# Mutational analysis of a nanobody designed against an archaeal Roadblock/LAMTOR2 protein

The target is a Roadblock/LAMTOR2 domain-containing protein from Archaea.

Target sequence: MKPGEAIKIRGIIGAGIFDVSGRLITYSSKTLTPEQADSTAMLCGTVYNLIGSIASLYSRFCGLRMDPVRRIDIYSSDFAISLMCSSRGCAGIIYNVNEIGKEKVEELLEGMVESIE

Starting nanobody, numbered sequentially along the chain: QVQLVESGGGLVQAGGSLRLSCAASESDDSLKGMGWFRQAPGPEREFVATIFLSDGSTYYRNSVKGRFTISRDNAKNTVYLQMNNMKPEDTAVYYCAADKYFSYGDEDAADYWGQGTQVTVSS

Folding the sequences together gives this model.
């Protein structure tokens, strides 16, 4: 699934593909300008790498395998940002939590990550 | 609705230049960007360039960066693709596209498509 397909679903505000360094590769949104989308991808990449490092350390200390991190979600009252990464790259979705459920967003993220060459 | 009409395609020798034009039949304030995709023999269209109509910022496929330039004429609702130092691998049908979404690199975001214009680069 590509970002342009995802944003046609009710509740999806924006969707993008970025690399693990936070460089935006492709995106679609009705509201996010290119500058805002680039900044969002950079933020998501930074968070993914920081949380990945913490998850690796935690796994060693506690014996609970938390790496690699599969999904990160940032929730507010009305909107959320969710991301999912693989060795090929990362997918991210910005959505309205009152219009689409997190399980559907996970399904979309999986489809987008699988589409990364 | 908005109709996109491409022109300027043709045959060019390797190292040569062509300029494509895409005229929109009317202005549409909901449009966020216009750009170009191309399709060689095969199923996939590939992104070439986009210009954002709000601020004129531009984005290019890496393989054409430095050789191709997208620009627009606001008064004529027209975008141009200047293609310099052309290579045989640039041979394709070039399609103009217009988007109501902010997007780059994603053909599924396009709301309007032109009919396409053939560009052939001979060696």
């Amino acid at each position: 699934m590509k970002p342009g397909e995802a944003i046609k679903i009710r509740g999806i505000i924006g969707a993008g593909i970025f690399d693990v360094s936070g460089r935006l590769i492709t995106y679609s949104s009705k509201t996010l300008t290119p500058e805002q989308a680039d900044s969002t991808a950079m933020l998501c990449g930074t968070v993914y790498n920081l949380i990945g490092s913490i998850a690796s350390l935690y796994s060693r200390f506690c014996g609970l395998r938390m790496d690699p991190v599969r999904r990160i979600d940032i929730y507010s009252s009305d909107f959320a940002i969710s991301l999912m990464c693989s060795s090929r790259g990362c997918a991210g979705i910005i959505y309205n939590v009152n219009e689409i459920g997190k399980e559907k967003v996970e399904e979309l993220l999986e489809g987008m990550v699988e589409s990364i060459e | 609705q908005v109709q996109l009409v491409e022109s300027g395609g043709g045959l060019v020798q390797a190292g040569g230049s062509l300029r494509l034009s895409c005229a929109a039949s009317e202005s549409d304030d909901s449009l966020k960007g216009m750009g170009w995709f191309r399709q060689a023999p095969g199923p996939e269209r590939e992104f070439v360039a986009t210009i954002f109509l709000s601020d004129g910022s531009t984005y290019y496929r890496n393989s054409v960066k430095g050789r191709f330039t997208i620009s627009r004429d606001n008064a004529k609702n027209t975008v141009y693709l200047q293609m310099n130092n052309m290579k045989p691998e640039d041979t394709a049908v070039y399609y103009c596209a217009a988007d109501k979404y902010f997007s780059y690199g994603d053909e599924d975001a396009a709301d309007y498509w032109g009919q396409g214009t053939q560009v052939t680069v001979s060696s």

All structures and binding effects described here come from computation rather than measurement.

(1) The predicted affinity conferred by D108T, in CDR3, far exceeds that of the starting design. The starting nanobody has no reliable modelled placement, whereas T108 rests against target K2, G4 and E5, hydrogen-bonds to the backbone of G4 and E5, and bonds through its own backbone to K8. Removing a negative charge beside the acidic E5 plausibly helps. This variant becomes the incumbent, the design to which further mutations are applied.

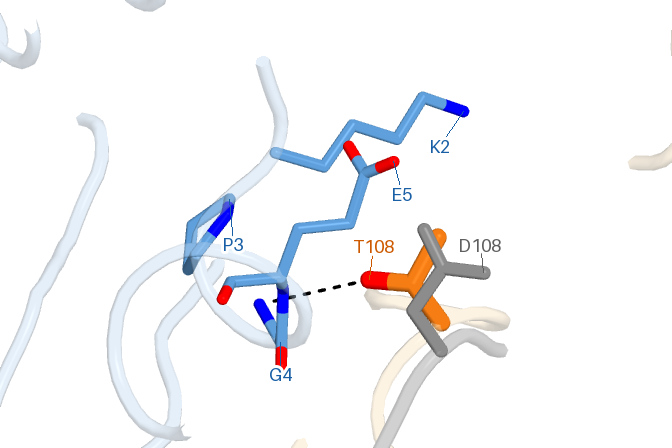
D108T is shown with the old side chain in gray, the new one in orange and target K2, P3, G4 and E5 in blue. Only one of the repeated predictions is pictured each time, with dashes for its possible hydrogen bonds; a bond that most other predictions lack is treated as absent in the text.

(2) The CDR3 variant S103G+Y104R+G105F+D106N is predicted to be strongly destabilizing for binding. In the incumbent, binder Y104 pairs backbone to backbone with target strand residue Y27 and packs against L24, T26 and Y27, while binder S103 and D106 both hydrogen-bond to target S28. The variant cannot be placed with confidence, and the failure cannot be traced to any single mutation.

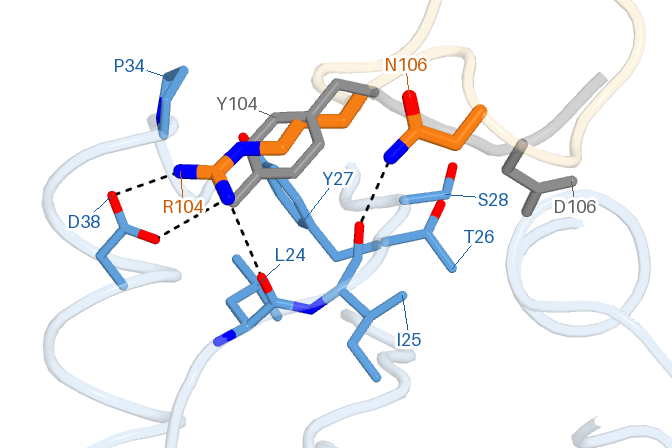
Y104R and D106N are shown with target L24 to S28, P34 and D38.

(3) The F102R variant's modelled grip on the target is much looser than the incumbent's. Binder F102 lies against target Y27, T31, L32 and T33. Arginine keeps the backbone hydrogen bond with target S29 but packs only against T33, and binder Y104 loses its packing on target T26. A flexible, charged side chain appears to cover this patch poorly compared with a flat ring.

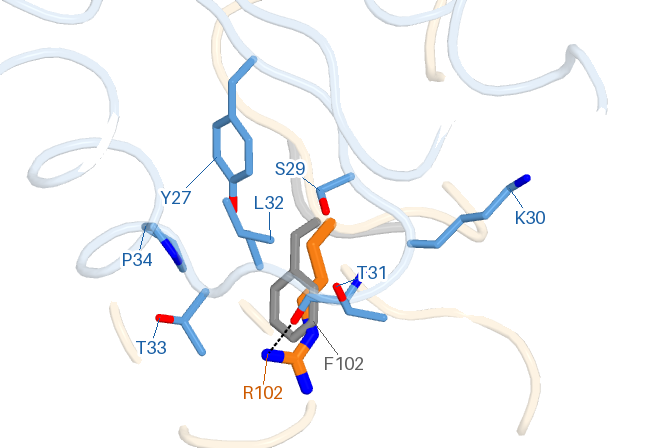
F102R is shown with target Y27 and S29 to P34.

(4) With F102Y+S103R, the nanobody is expected to bind far less tightly. Tyrosine preserves the contacts of F102 and adds target P34, but arginine forfeits the hydrogen bonds of S103 to target S28 and the Y27 backbone. Binder D106 also loses its contacts with target P3, G4 and S28, although binder E107 gains a bond to G4. The pattern implicates the bulky arginine, but neither mutation is tested alone.

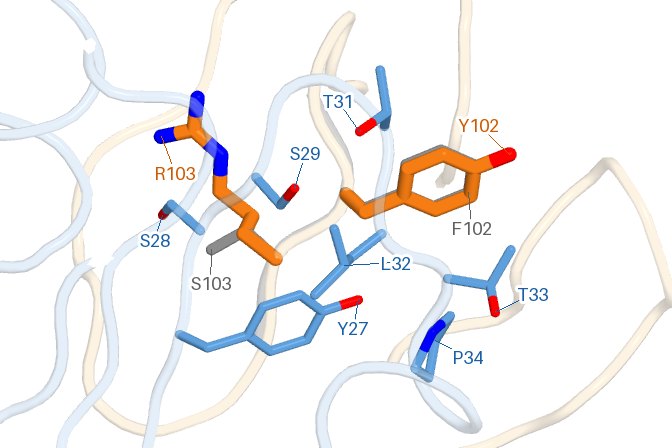
F102Y and S103R are shown with target Y27 to S29 and T31 to P34.

(5) The D55S variant, altered in CDR2, is predicted to be a stronger binder than the incumbent. Neither residue at position 55 makes a stable contact with the target, but nearby binder S57 gains a hydrogen bond to target E35. Removing the aspartate may ease repulsion and let the loop approach this glutamate. D55S is carried forward.

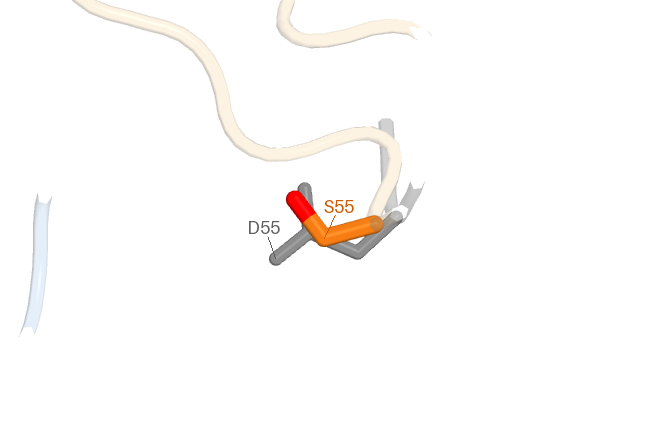
D55S is shown with no target residue near enough to be drawn.

(6) In silico, Y101I+Y104F looks like an improvement in binding. Isoleucine touches target I7 and K30, just as the tyrosine does. Phenylalanine gives up the hydrogen bond to target D38 and the contact with P34, but adds packing on I25 and a backbone hydrogen bond to T26. Binder Y59 now engages D38 instead, while binder T108 loses its bonds to target G4 and E5, and binder K65 comes near the like-charged target R23. A closer fit along the strand may outweigh these costs. Both mutations enter the incumbent, with their contributions unresolved.

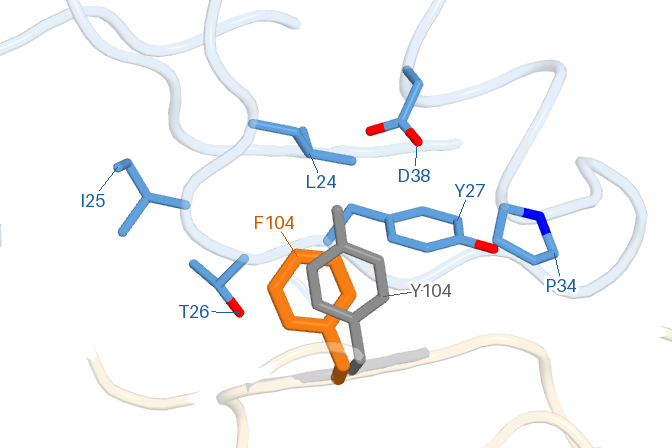
Y104F is shown with target L24 to Y27, P34 and D38.

(7) The predicted affinity conferred by F52V falls far below that of the incumbent. This CDR2 phenylalanine spans target Y27 and P34, whereas valine reaches only P34. Binder Y59 also loses its hold on target D38, and new CDR3 contacts with target P3 and G4 do not compensate. The large ring probably both covers Y27 and positions CDR2.

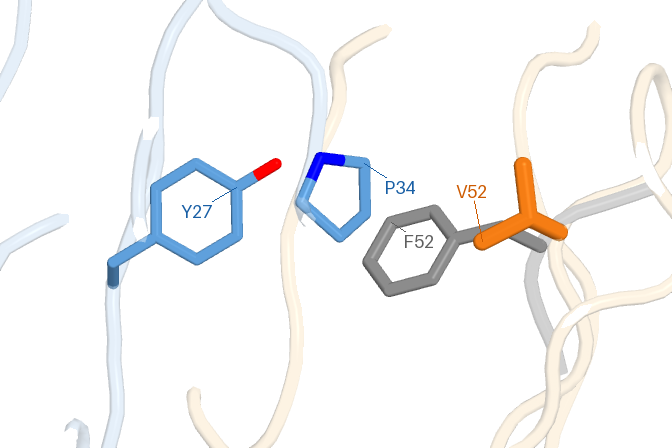
F52V is shown with target Y27 and P34.

(8) M34V+G105A is computed to be roughly neutral for binding. Binder position 34, in CDR1, has no persistent target contact with either side chain. Alanine at 105 keeps the backbone hydrogen bond to target T26 and adds packing against it, so there appears to be room for a methyl group. The incumbent is retained.

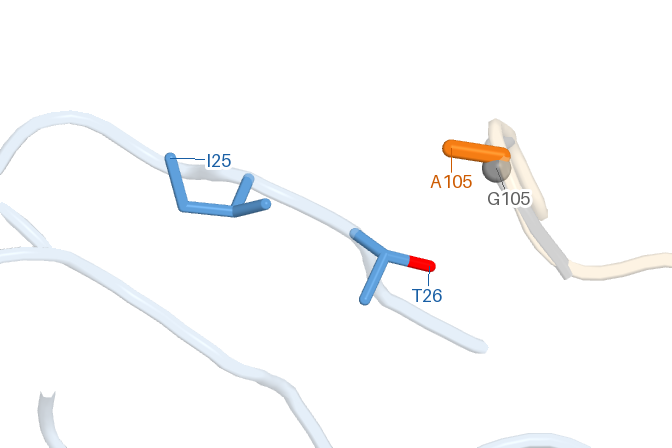
G105A is shown with target I25 and T26.

(9) The modelled grip of the I101L+F102Y+F104G+T108P variant is far looser than the incumbent's, and no dependable binding arrangement emerges. Glycine removes the ring that covers target L24 to Y27, while proline constrains the binder backbone beside target K2 and E5. Either could disrupt CDR3, but the four mutations cannot be separated.

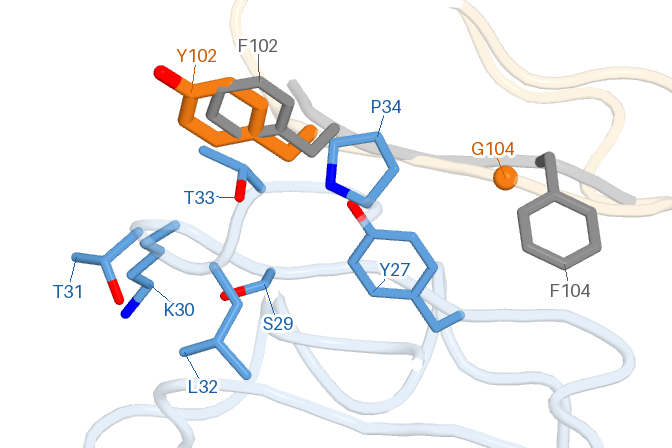
F102Y and F104G are shown with target Y27 and S29 to P34.

(10) With A109Y, the nanobody is expected to bind less tightly. The alanine only grazes target S28, whereas tyrosine packs against target G4 and K8, and binder S57 gains contact with target P34. However, binder D106 loses its hydrogen bond to S28, and binder T108 its packing on target E5. The ring seems to win its contacts by displacing more useful ones.

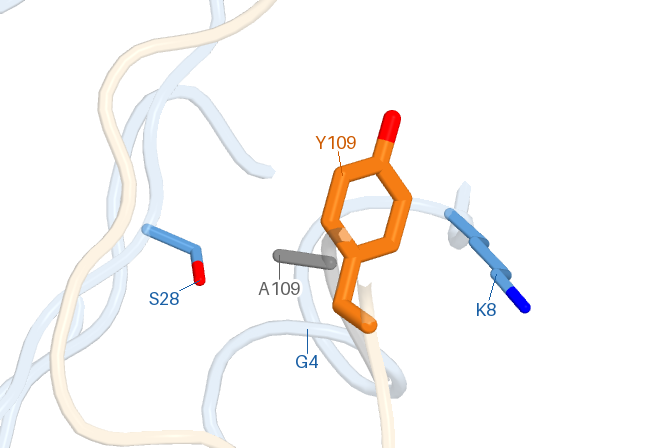
A109Y is shown with target G4, K8 and S28.

(11) The S55A variant is predicted to be neither appreciably stronger nor weaker than the incumbent, which is kept. The serine only brushes target P34 and E35, and alanine makes no lasting contact. The hydroxyl thus seems dispensable in this background, suggesting that the earlier gain at position 55 comes from removing the aspartate.

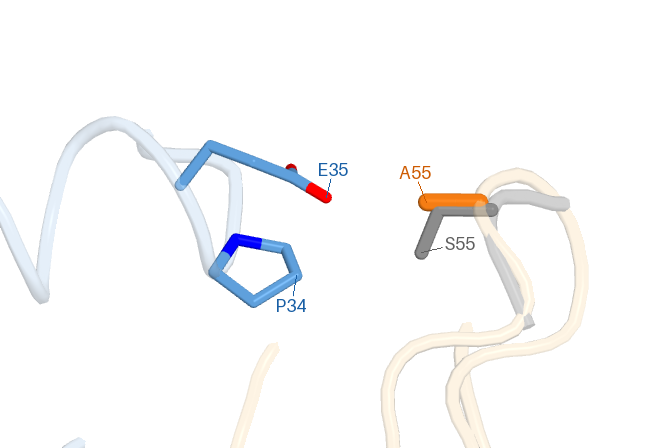
S55A is shown with target P34 and E35.

(12) In silico, G33S+M34V+D99N+G105A appears to strengthen binding. Binder positions 33, 34 and 99 make no sustained target contact before or after mutation. A105 again packs on target T26, and binder F102 gains contact with target K30. Since M34V+G105A alone is about neutral, the gain probably requires G33S, D99N or both, perhaps through loop shape, though the contacts do not settle this. All four mutations are carried forward.

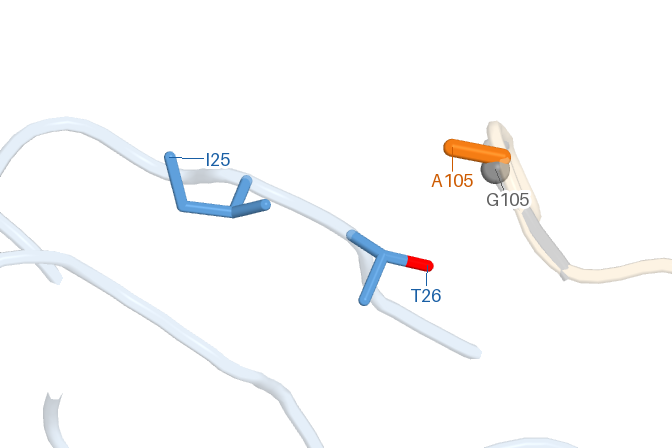
G105A is shown beside target strand residues I25 and T26.

(13) The predicted affinity conferred by S57T+S103A+F104L+D106S trails far behind that of the incumbent, and the variant has no trustworthy placement. Alanine cannot supply the hydroxyl bonds of S103, leucine offers the target strand less surface than F104, and serine may fall short of target G4 and S28, which D106 reaches. Binder S57, bonded to target E35, changes as well, so the cause may be shared.

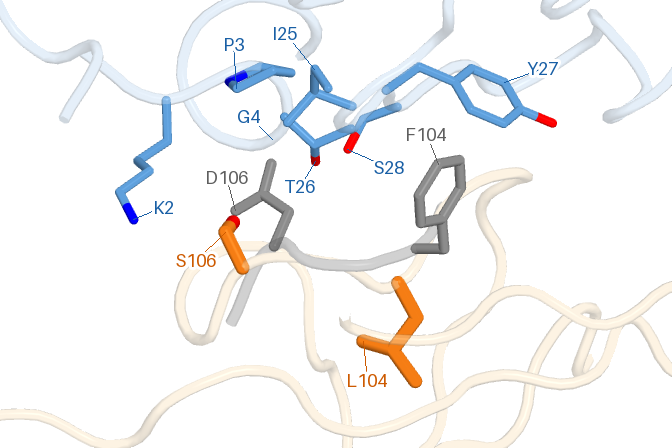
F104L and D106S are overlaid on the incumbent's pose, with target K2 to G4 and I25 to S28.

(14) I101V+S103G+D106F+A109M is predicted to destabilize binding severely, leaving the nanobody's position uncertain. The mutations at 103 and 106 remove both side chains that hydrogen-bond to target S28, and methionine adds bulk where tyrosine is already unfavorable. Valine also shortens the side chain facing target I7 and K30. Loss of the polar network is a likely explanation, though it is not isolated.

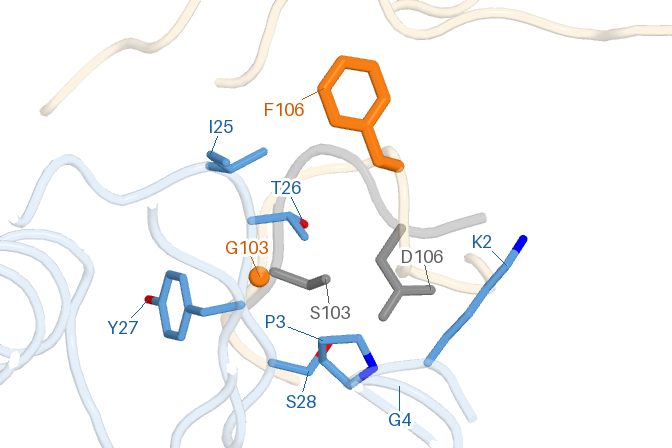
D106F and S103G are shown with target K2 to G4 and I25 to S28.

(15) The F102N+F104Y+A105G+T108N variant's computed grip is much looser than the incumbent's. N102 gains a hydrogen bond to the backbone of target L32 but loses packing on K30, T31, T33 and P34. Y104 bonds to target L24 and D38, G105 no longer packs on T26, and N108 keeps the contacts of threonine. Binder S55 loses the bond it makes to target E35 in the incumbent, and binder Y59 its packing on D38. Because Y104 and G105 occur in earlier incumbents, loss of the ring at 102 is the leading suspect.

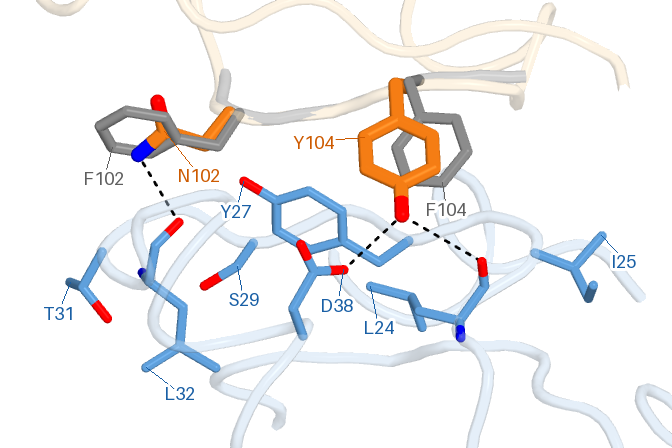
F102N and F104Y are shown with target L24, I25, Y27, S29, T31, L32 and D38.

(16) With S55L+S103I, the nanobody is expected to bind far less tightly, and no convincing complex is modelled. Both mutations replace a hydrogen-bonding serine with a larger nonpolar residue, at target E35 for position 55 and at target Y27 and S28 for position 103. Every variant that replaces S103 fares badly, which suggests a need for its small polar side chain, although it is never mutated alone.

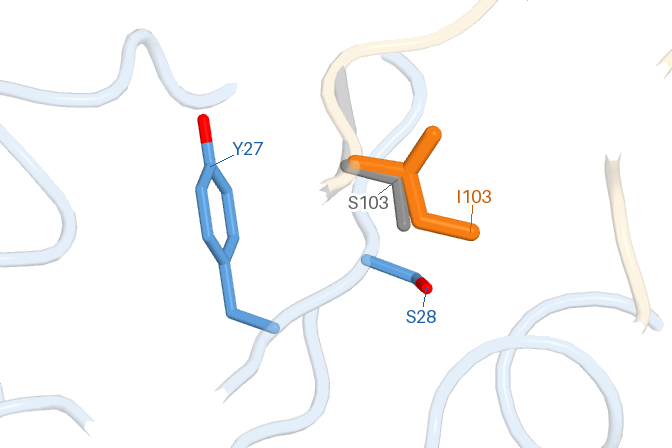
S103I is shown with target Y27 and S28.

The best design overall is variant 12, which carries G33S+M34V+D55S+D99N+Y101I+Y104F+G105A+D108T. It has a confidently modelled interface and is predicted to bind far better than the starting nanobody.

Final sequence: QVQLVESGGGLVQAGGSLRLSCAASESDDSLKSVGWFRQAPGPEREFVATIFLSSGSTYYRNSVKGRFTISRDNAKNTVYLQMNNMKPEDTAVYYCAANKIFSFADETAADYWGQGTQVTVSS

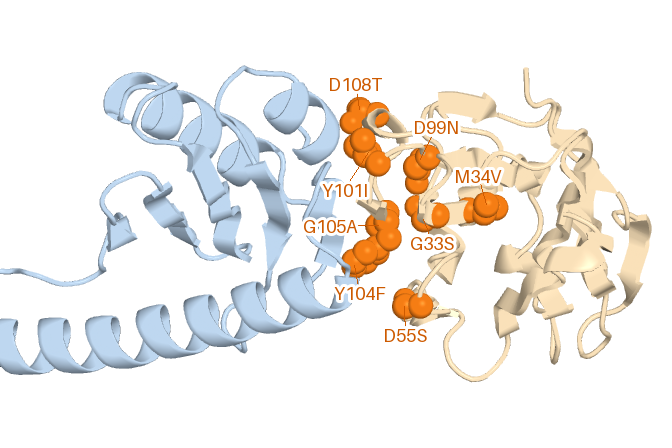
The final complex is shown with the target in pale blue, the binder in pale orange and the mutated side chains as orange spheres.

The predictions favor a CDR3 that pairs its backbone with target T26, Y27 and S29, supported by aromatic rings. Binder F102 covers target Y27 and K30 to P34, F104 covers L24 to Y27, and F52 spans Y27 and P34. Among these rings, the models favor short polar side chains, S103 and D106, that hydrogen-bond to target S28.

At the margins, they favor a neutral threonine at binder 108 beside target K2 and E5, with binder E107 forming a salt bridge to K2. Isoleucine at 101 suits target I7 and K30, and a small residue suffices at 105. In CDR2, small uncharged residues at 55 and 57 face target E35, while Y59 bonds to D38.

The predictions argue against aspartate at binder 55 or 108, loss of the rings at 52 and 102, and bulk at 109. Replacing S103 or D106, or removing the ring at 104, also appears unfavorable, although that evidence comes only from combined mutations.